Client: The target is an LXG domain-containing protein from Paenibacillus.

Target sequence: MSSLIVIARNLNDSLTDYTTIHDGIFKKTLRKTVPIPFLFKAINFQELEQKLQTVHNDLSRYKTQVNDIRQSGSEDINKCNIFIEYVDKLIYAVQLLQGITRNLFLKSQGDNTYKLSEHTELVKRYETAVDAYYSLGDKMNSVFS

Starting binder sequence: DDEEEEEEIRLQYVLQYALEARRNGVSPEEIDRYLERQFRDSPELLDYARRFLRLAERFAQPPQF

Co-folded model of the target and the binder:
Amino acid sequence: MSSLIVIARNLNDSLTDYTTIHDGIFKKTLRKTVPIPFLFKAINFQELEQKLQTVHNDLSRYKTQVNDIRQSGSEDINKCNIFIEYVDKLIYAVQLLQGITRNLFLKSQGDNTYKLSEHTELVKRYETAVDAYYSLGDKMNSVFS
Amino acid sequence: DDEEEEEEIRLQYVLQYALEARRNGVSPEEIDRYLERQFRDSPELLDYARRFLRLAERFAQPPQF
């Protein structure tokens, strides 16, 4: 198994972590809007932030590894280019989700420093970024399956 | 500030209701009509609510390599 394919398989683990965090924010977070003390344990924004930072760091590492492979000429340059394009788009989506998660954490602590309009704009940018990397998924599957 | 807080609280309740209704099988079209009623005076909030629900349904299955 090539080193590039190993990195692509590691990317799947990071994608799983990322999508679990995304679903937690958009499917589960609003279920617990009533401030009941023991229910705050069910929404651990600090854990989500930590996991999301780990995803970001891992994606950055994969991009560096594939850039090194591309420069070395040891793998198909087209596969390297597709991987890097996908990961660049995914990193940007992750960065925006980090901002969204931070806003929700601050709100959960009673901090209202960001405005609703700033949050809605960030979510708009996030959806666009998600569409961008998601649109490359078939191309990634065709190359790395 | 009081108006923004009330708006945020209402937004949260509307989205929570919409998500629960979708889980219980209410059609996307019926939910969209509900959102239009709730946010008829705010195109920005209507756009956000629609986007939030699209994101909530986006990632049942991500690409796998």

Consultant: The structures and the changes in binding are all computational predictions, not measurements.

Client: The first trial is R51→K, in the binder's third helix. The arginine lies against target V123 and the like-charged K124, and forms a salt bridge with E127. What happens?

Consultant: Predicted affinity decreases, so R51 stays. Lysine still touches target K124 and E127, but loses the salt bridge and the V123 contact. A new salt bridge from binder D47 to target K124 apparently cannot compensate, suggesting that arginine's reach and shape matter as well as its charge.

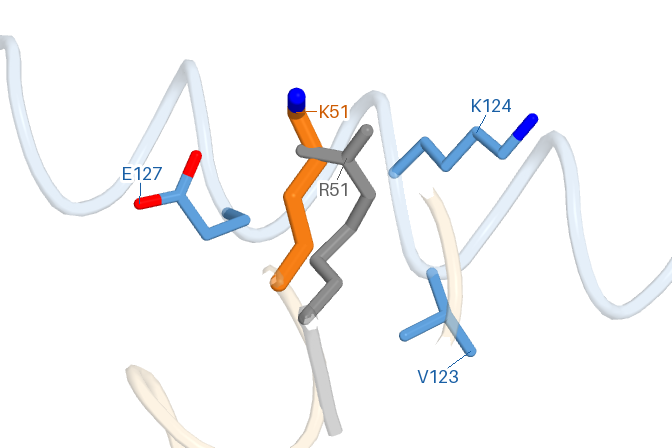
R51→K beside target V123, K124 and E127, with the old side chain gray, the new one orange and target residues blue. In every panel, a dashed line is a polar contact in that particular model; only those that persist from model to model count as bonds in the text.

Client: What about F59→W? This helix 3 phenylalanine nestles among target Y18, T19, H22, V130, Y133 and Y134.

Consultant: The variant is a poorer predicted binder than the parent sequence. Tryptophan only grazes target Y134, and in the binder's tail, P63 loses target Y134 while F65 loses target Y86. The larger ring probably cannot settle where phenylalanine sits.

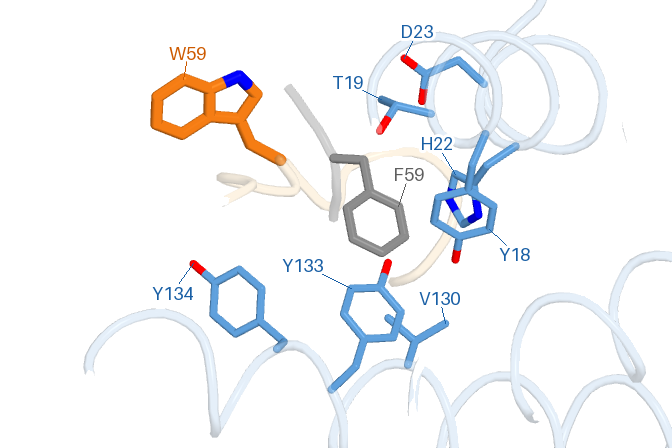
F59→W with target Y18, T19, H22, V130, Y133 and Y134.

Client: In that tail loop, binder P63 rests against target Y134. How does P63→F fare?

Consultant: Predicted affinity is about the same, and the proline is kept. Phenylalanine reaches target N12, L15, Y86, G137, M140 and N141, with a backbone hydrogen bond to that N12. Meanwhile, binder F59 loses target T19 and H22, so gains in the tail may be offset along the helix.

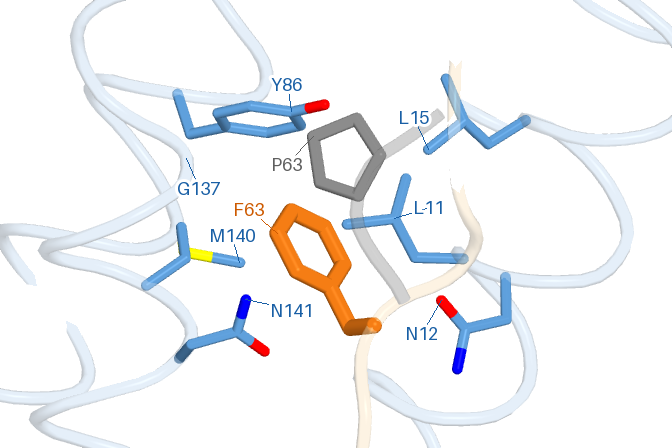
P63→F, with the old binder laid onto the new pose, near target N12, L15, Y86, G137, M140 and N141.

Client: Binder R54, in helix 3, makes a salt bridge with target E127. What does R54→H do?

Consultant: The modelled interaction gets much weaker. Histidine touches target E127 and hydrogen bonds to it, but the salt bridge is gone, and binder R51 loses target V123. A shorter, mostly neutral side chain seems a poor substitute opposite this acidic residue.

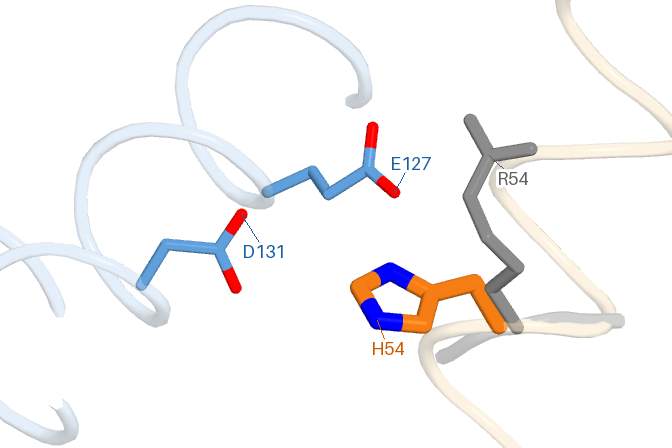
R54→H with target E127 and D131.

Client: And L55→M? This helix 3 leucine contacts target H22, F26, Y126 and E127, with a backbone hydrogen bond to H22.

Consultant: Predicted affinity is lower. Methionine keeps those contacts and adds target V130, while binder P63 shifts from target Y134 to target L15. The contacts don't explain the decline, though a more flexible side chain may cost more to hold in place.

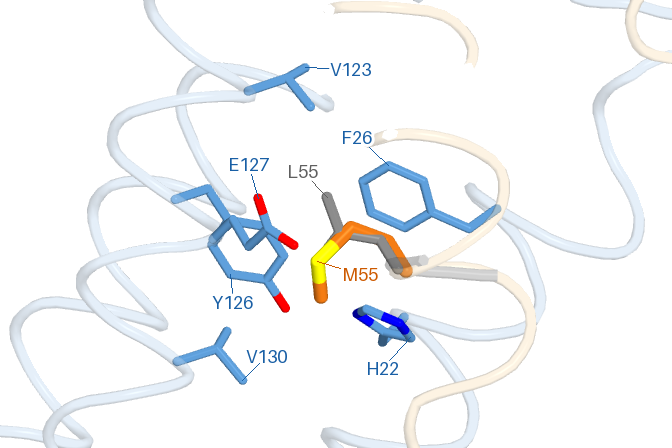
L55→M among target H22, F26, Y126, E127 and V130.

Client: In the binder's first helix, Q16 leans on target L30. What comes of Q16→A?

Consultant: Predicted affinity increases, and this becomes the parent sequence. Alanine hardly reaches target L30, and elsewhere binder R51 is no longer close to the like-charged target K124. No added contact accounts for the gain; perhaps it helps to remove a long polar side chain from beside a hydrophobic residue.

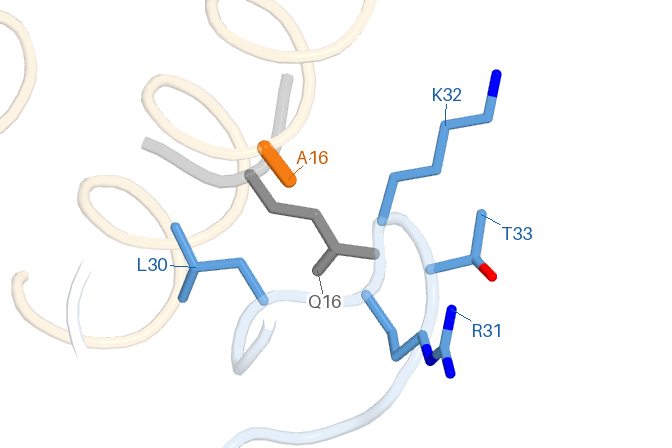
Q16→A near target L30, R31, K32 and T33.

Client: Binder E4, early in helix 1, touches target L116 and hydrogen bonds to its backbone. What about E4→D?

Consultant: That design is predicted to bind more weakly, so E4 remains. Aspartate has no lasting contact with the target. It carries the same charge but is one carbon shorter, which likely leaves the backbone of target L116 out of reach.

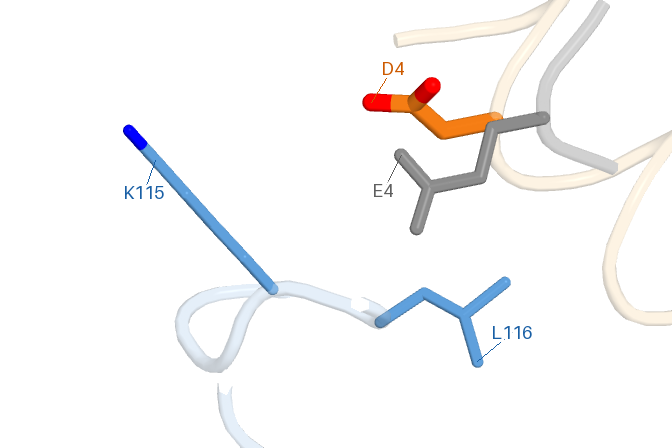
E4→D with target K115 and L116.

Client: Also in helix 1, I9 sits against target I36. How does I9→D turn out?

Consultant: The modelled interaction gets weaker. Aspartate loses target I36 and finds no stable replacement. A charged group is costly to strip of water, so it is probably a poor partner for this nonpolar side chain.

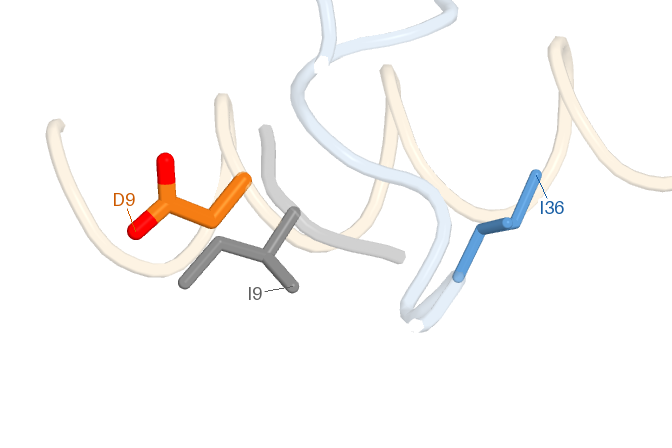
I9→D beside target I36.

Client: Back to binder F59, with its ring among target Y18, T19, H22, V130, Y133 and Y134. What does F59→A give?

Consultant: Predicted affinity decreases sharply. Alanine holds none of those contacts, and binder F65 trades target L15 and Y86 for F144. Removing the ring presumably leaves a largely aromatic pocket unfilled.

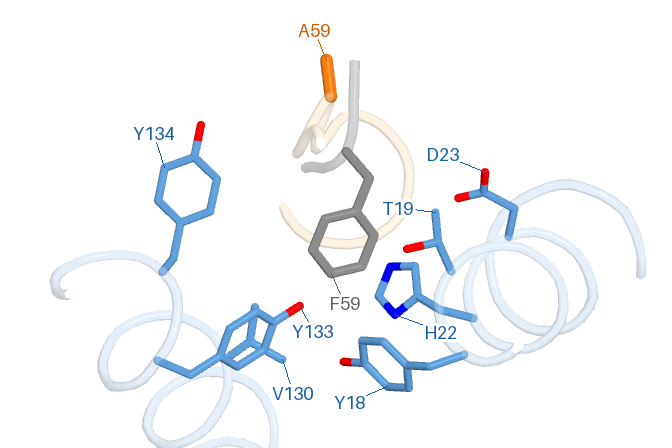
F59→A with target Y18, T19, H22, V130, Y133 and Y134.

Client: Binder A16 only brushes target L30. What happens with A16→R?

Consultant: It is a poorer predicted binder, so alanine stays. Arginine lies against target L30 and T33, but binder Y48 loses target H119, and binder R51 is again near target K124. Since alanine beats both glutamine and arginine, this position seems to prefer a small side chain to a long polar one.

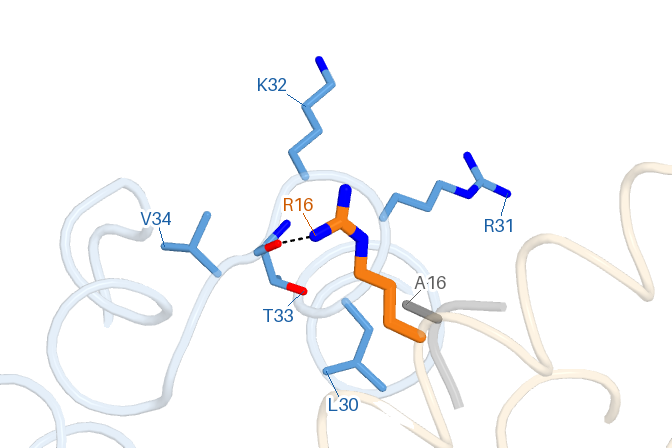
A16→R near target L30, R31, K32, T33 and V34.

Client: One helical turn away, binder Q12 touches target L30 and I36. What about Q12→N?

Consultant: This design is predicted to bind more tightly, and the edit joins A16 in the parent sequence. Asparagine keeps target L30 but gives up I36, and binder R58 loses a contact with target V130. Those losses don't explain the improvement. Possibly a shorter amide is easier to accommodate beside this hydrophobic stretch.

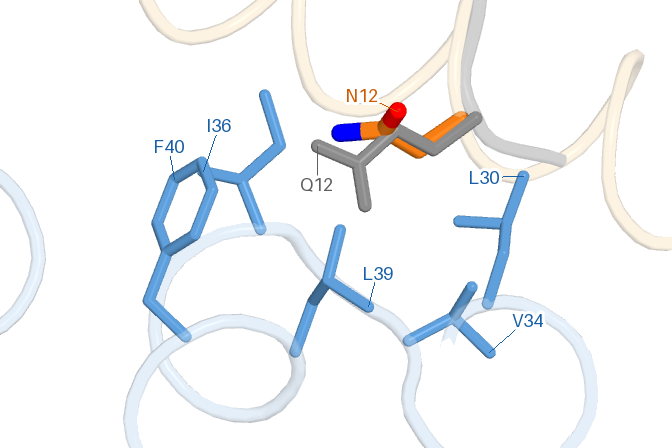
Q12→N with target L30, V34, I36, L39 and F40.

Client: In this parent sequence, F59 contacts target Y18, T19, H22 and V130. How does F59→W do here?

Consultant: Predicted affinity is lower. This time tryptophan does engage, touching target T19, H22, V130, Y133 and Y134 and hydrogen bonding to H22. However, it loses target Y18, and binder Y48 loses its hydrogen bond to target H119. With tryptophan behind in both backgrounds and alanine far behind, phenylalanine looks like the closest fit in size.

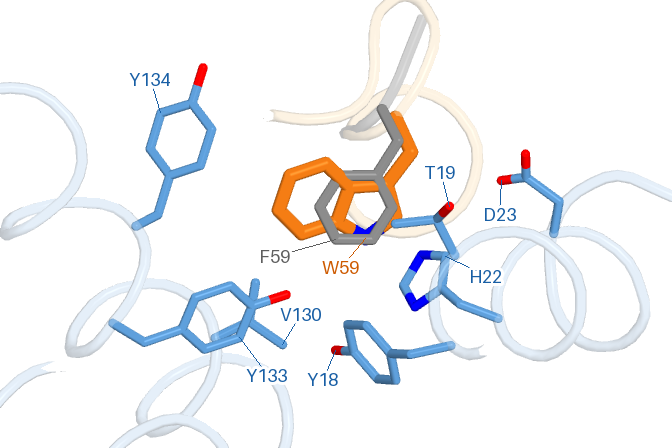
F59→W among target Y18, T19, H22, D23, V130, Y133 and Y134.

Client: Binder L55 now lies against target H22, Y126 and E127. What is the effect of L55→Y?

Consultant: Predicted affinity is far lower. The binder cannot be placed on the target with confidence, so there are no reliable new contacts to describe. Together with the methionine result, this suggests a site suited to leucine's compact, branched shape.

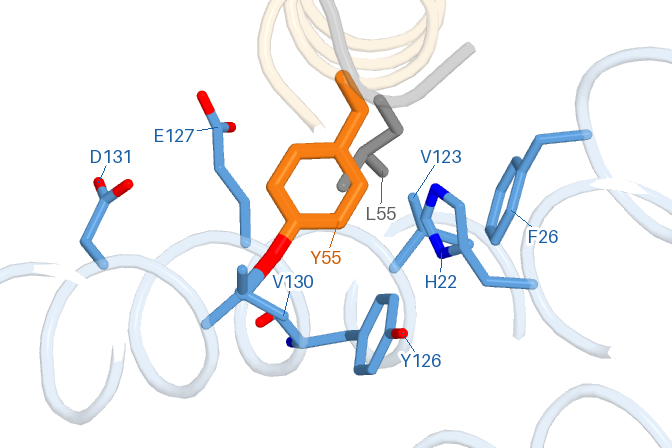
L55→Y with target H22, F26, Y126, E127 and V130.

Client: Near the start of helix 3, binder L45 touches target L116. And L45→A?

Consultant: The modelled interaction gets weaker. Alanine makes no persistent target contact, although binder A16 picks up target V34. The likely cost is the lost hydrophobic contact between the two leucines.

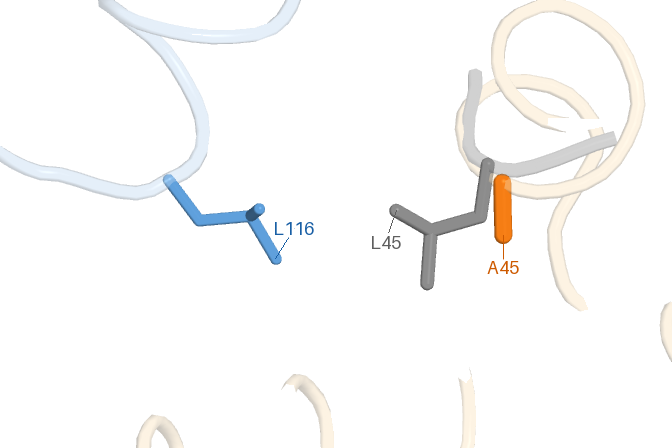
L45→A beside target L116.

Client: Binder R58, in helix 3, forms a salt bridge with target D131 and rests on Y134. What does R58→W do?

Consultant: It makes a much poorer predicted binder. Tryptophan touches target V130 and Y134 but cannot form the salt bridge, although binder R54 now pairs with target D131. The neighboring binder F59 also loses target Y18, T19 and H22. Both the missing charge and the disturbed phenylalanine may contribute.

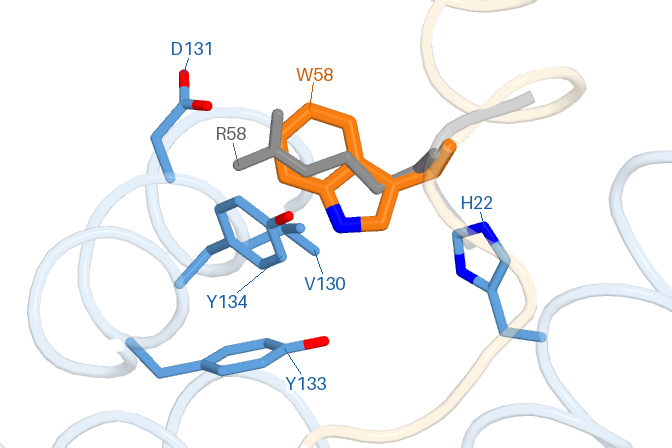
R58→W with target H22, V130, D131, Y133 and Y134.

Client: Binder E8, in helix 1, forms a salt bridge with target K107 and touches L116. What does E8→W do?

Consultant: The modelled interaction gets stronger, and W8 enters the parent sequence. The ring spreads across target K107, Y114, K115, L116 and H119, while binder E5 takes over the salt bridge to target K107. The design probably benefits from burying more surface while keeping a charge pair.

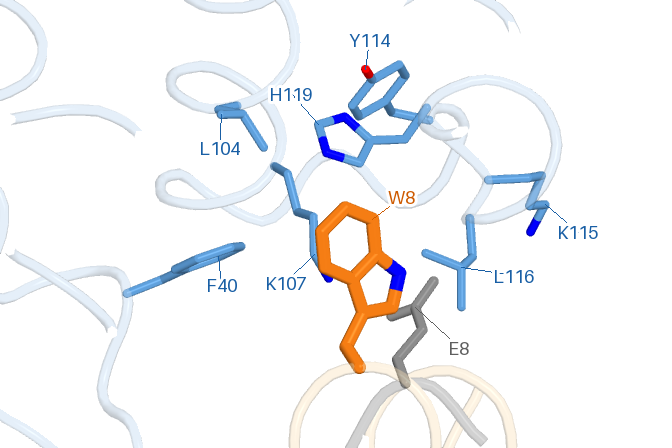
E8→W among target K107, Y114, K115, L116 and H119.

Client: Binder Y13, in helix 1, has no consistent contact with the target. What about Y13→F?

Consultant: Predicted affinity is essentially unchanged, and tyrosine is retained. Phenylalanine doesn't engage the target either, so the hydroxyl appears to matter little to the interface.

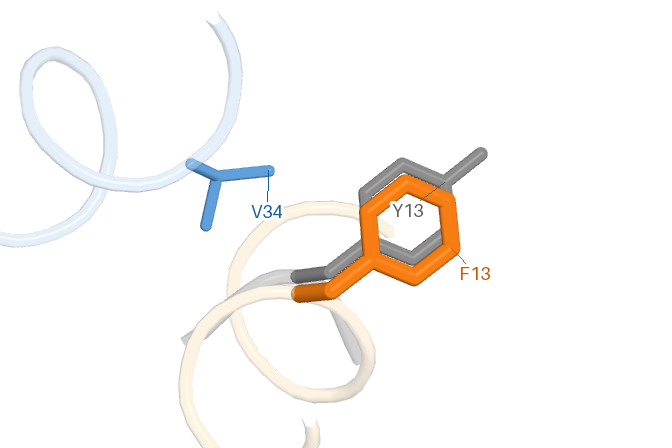
Y13→F with target V34.

Client: Which design comes out best overall?

Consultant: The one carrying E8→W + Q12→N + Q16→A, all in helix 1. It is predicted to bind much more tightly than the starting design, and its interface is modelled with confidence.

Final binder sequence: DDEEEEEWIRLNYVLAYALEARRNGVSPEEIDRYLERQFRDSPELLDYARRFLRLAERFAQPPQF

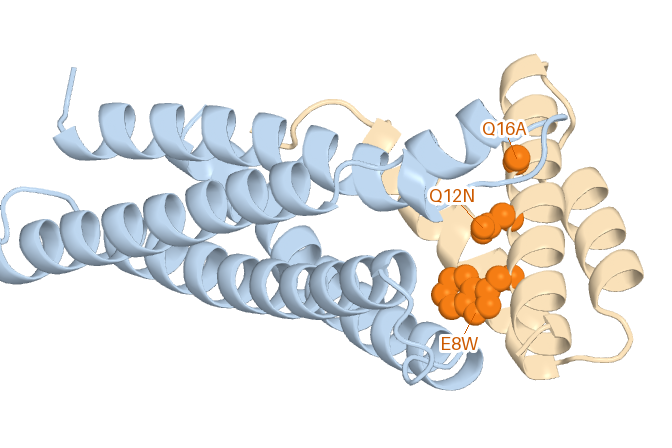
The whole final complex, with the target pale blue, the binder pale orange and the side chains changed by E8→W + Q12→N + Q16→A as orange spheres.

Client: So what does this target want from a binder?

Consultant: Along binder helix 3, the predictions favor arginines at 51, 54 and 58, facing target E127 and D131. Beside them they favor closely fitted hydrophobic side chains: leucine at 55 against target Y126, E127 and V130, and phenylalanine at 59 against target Y18, T19, H22 and V130.

Around target L116, they favor a glutamate at binder position 4 to reach the backbone, a broad aromatic ring at 8 and leucine at 45. Facing target L30 and I36, they favor a hydrophobic residue at binder position 9, the shorter asparagine at 12 and a small side chain at 16. Binder Y48, F52 and F65 also sit in the modelled interface, though no trial tests them directly.

The predictions argue against replacing those arginines, even with lysine at 51, against shortening binder residues 4 or 45, and against putting aspartate at 9 or a long polar residue at 16. They also disfavor resizing the ring at 59 or exchanging the leucine at 55 for something longer or bulkier, even when the new side chain touches more of the target.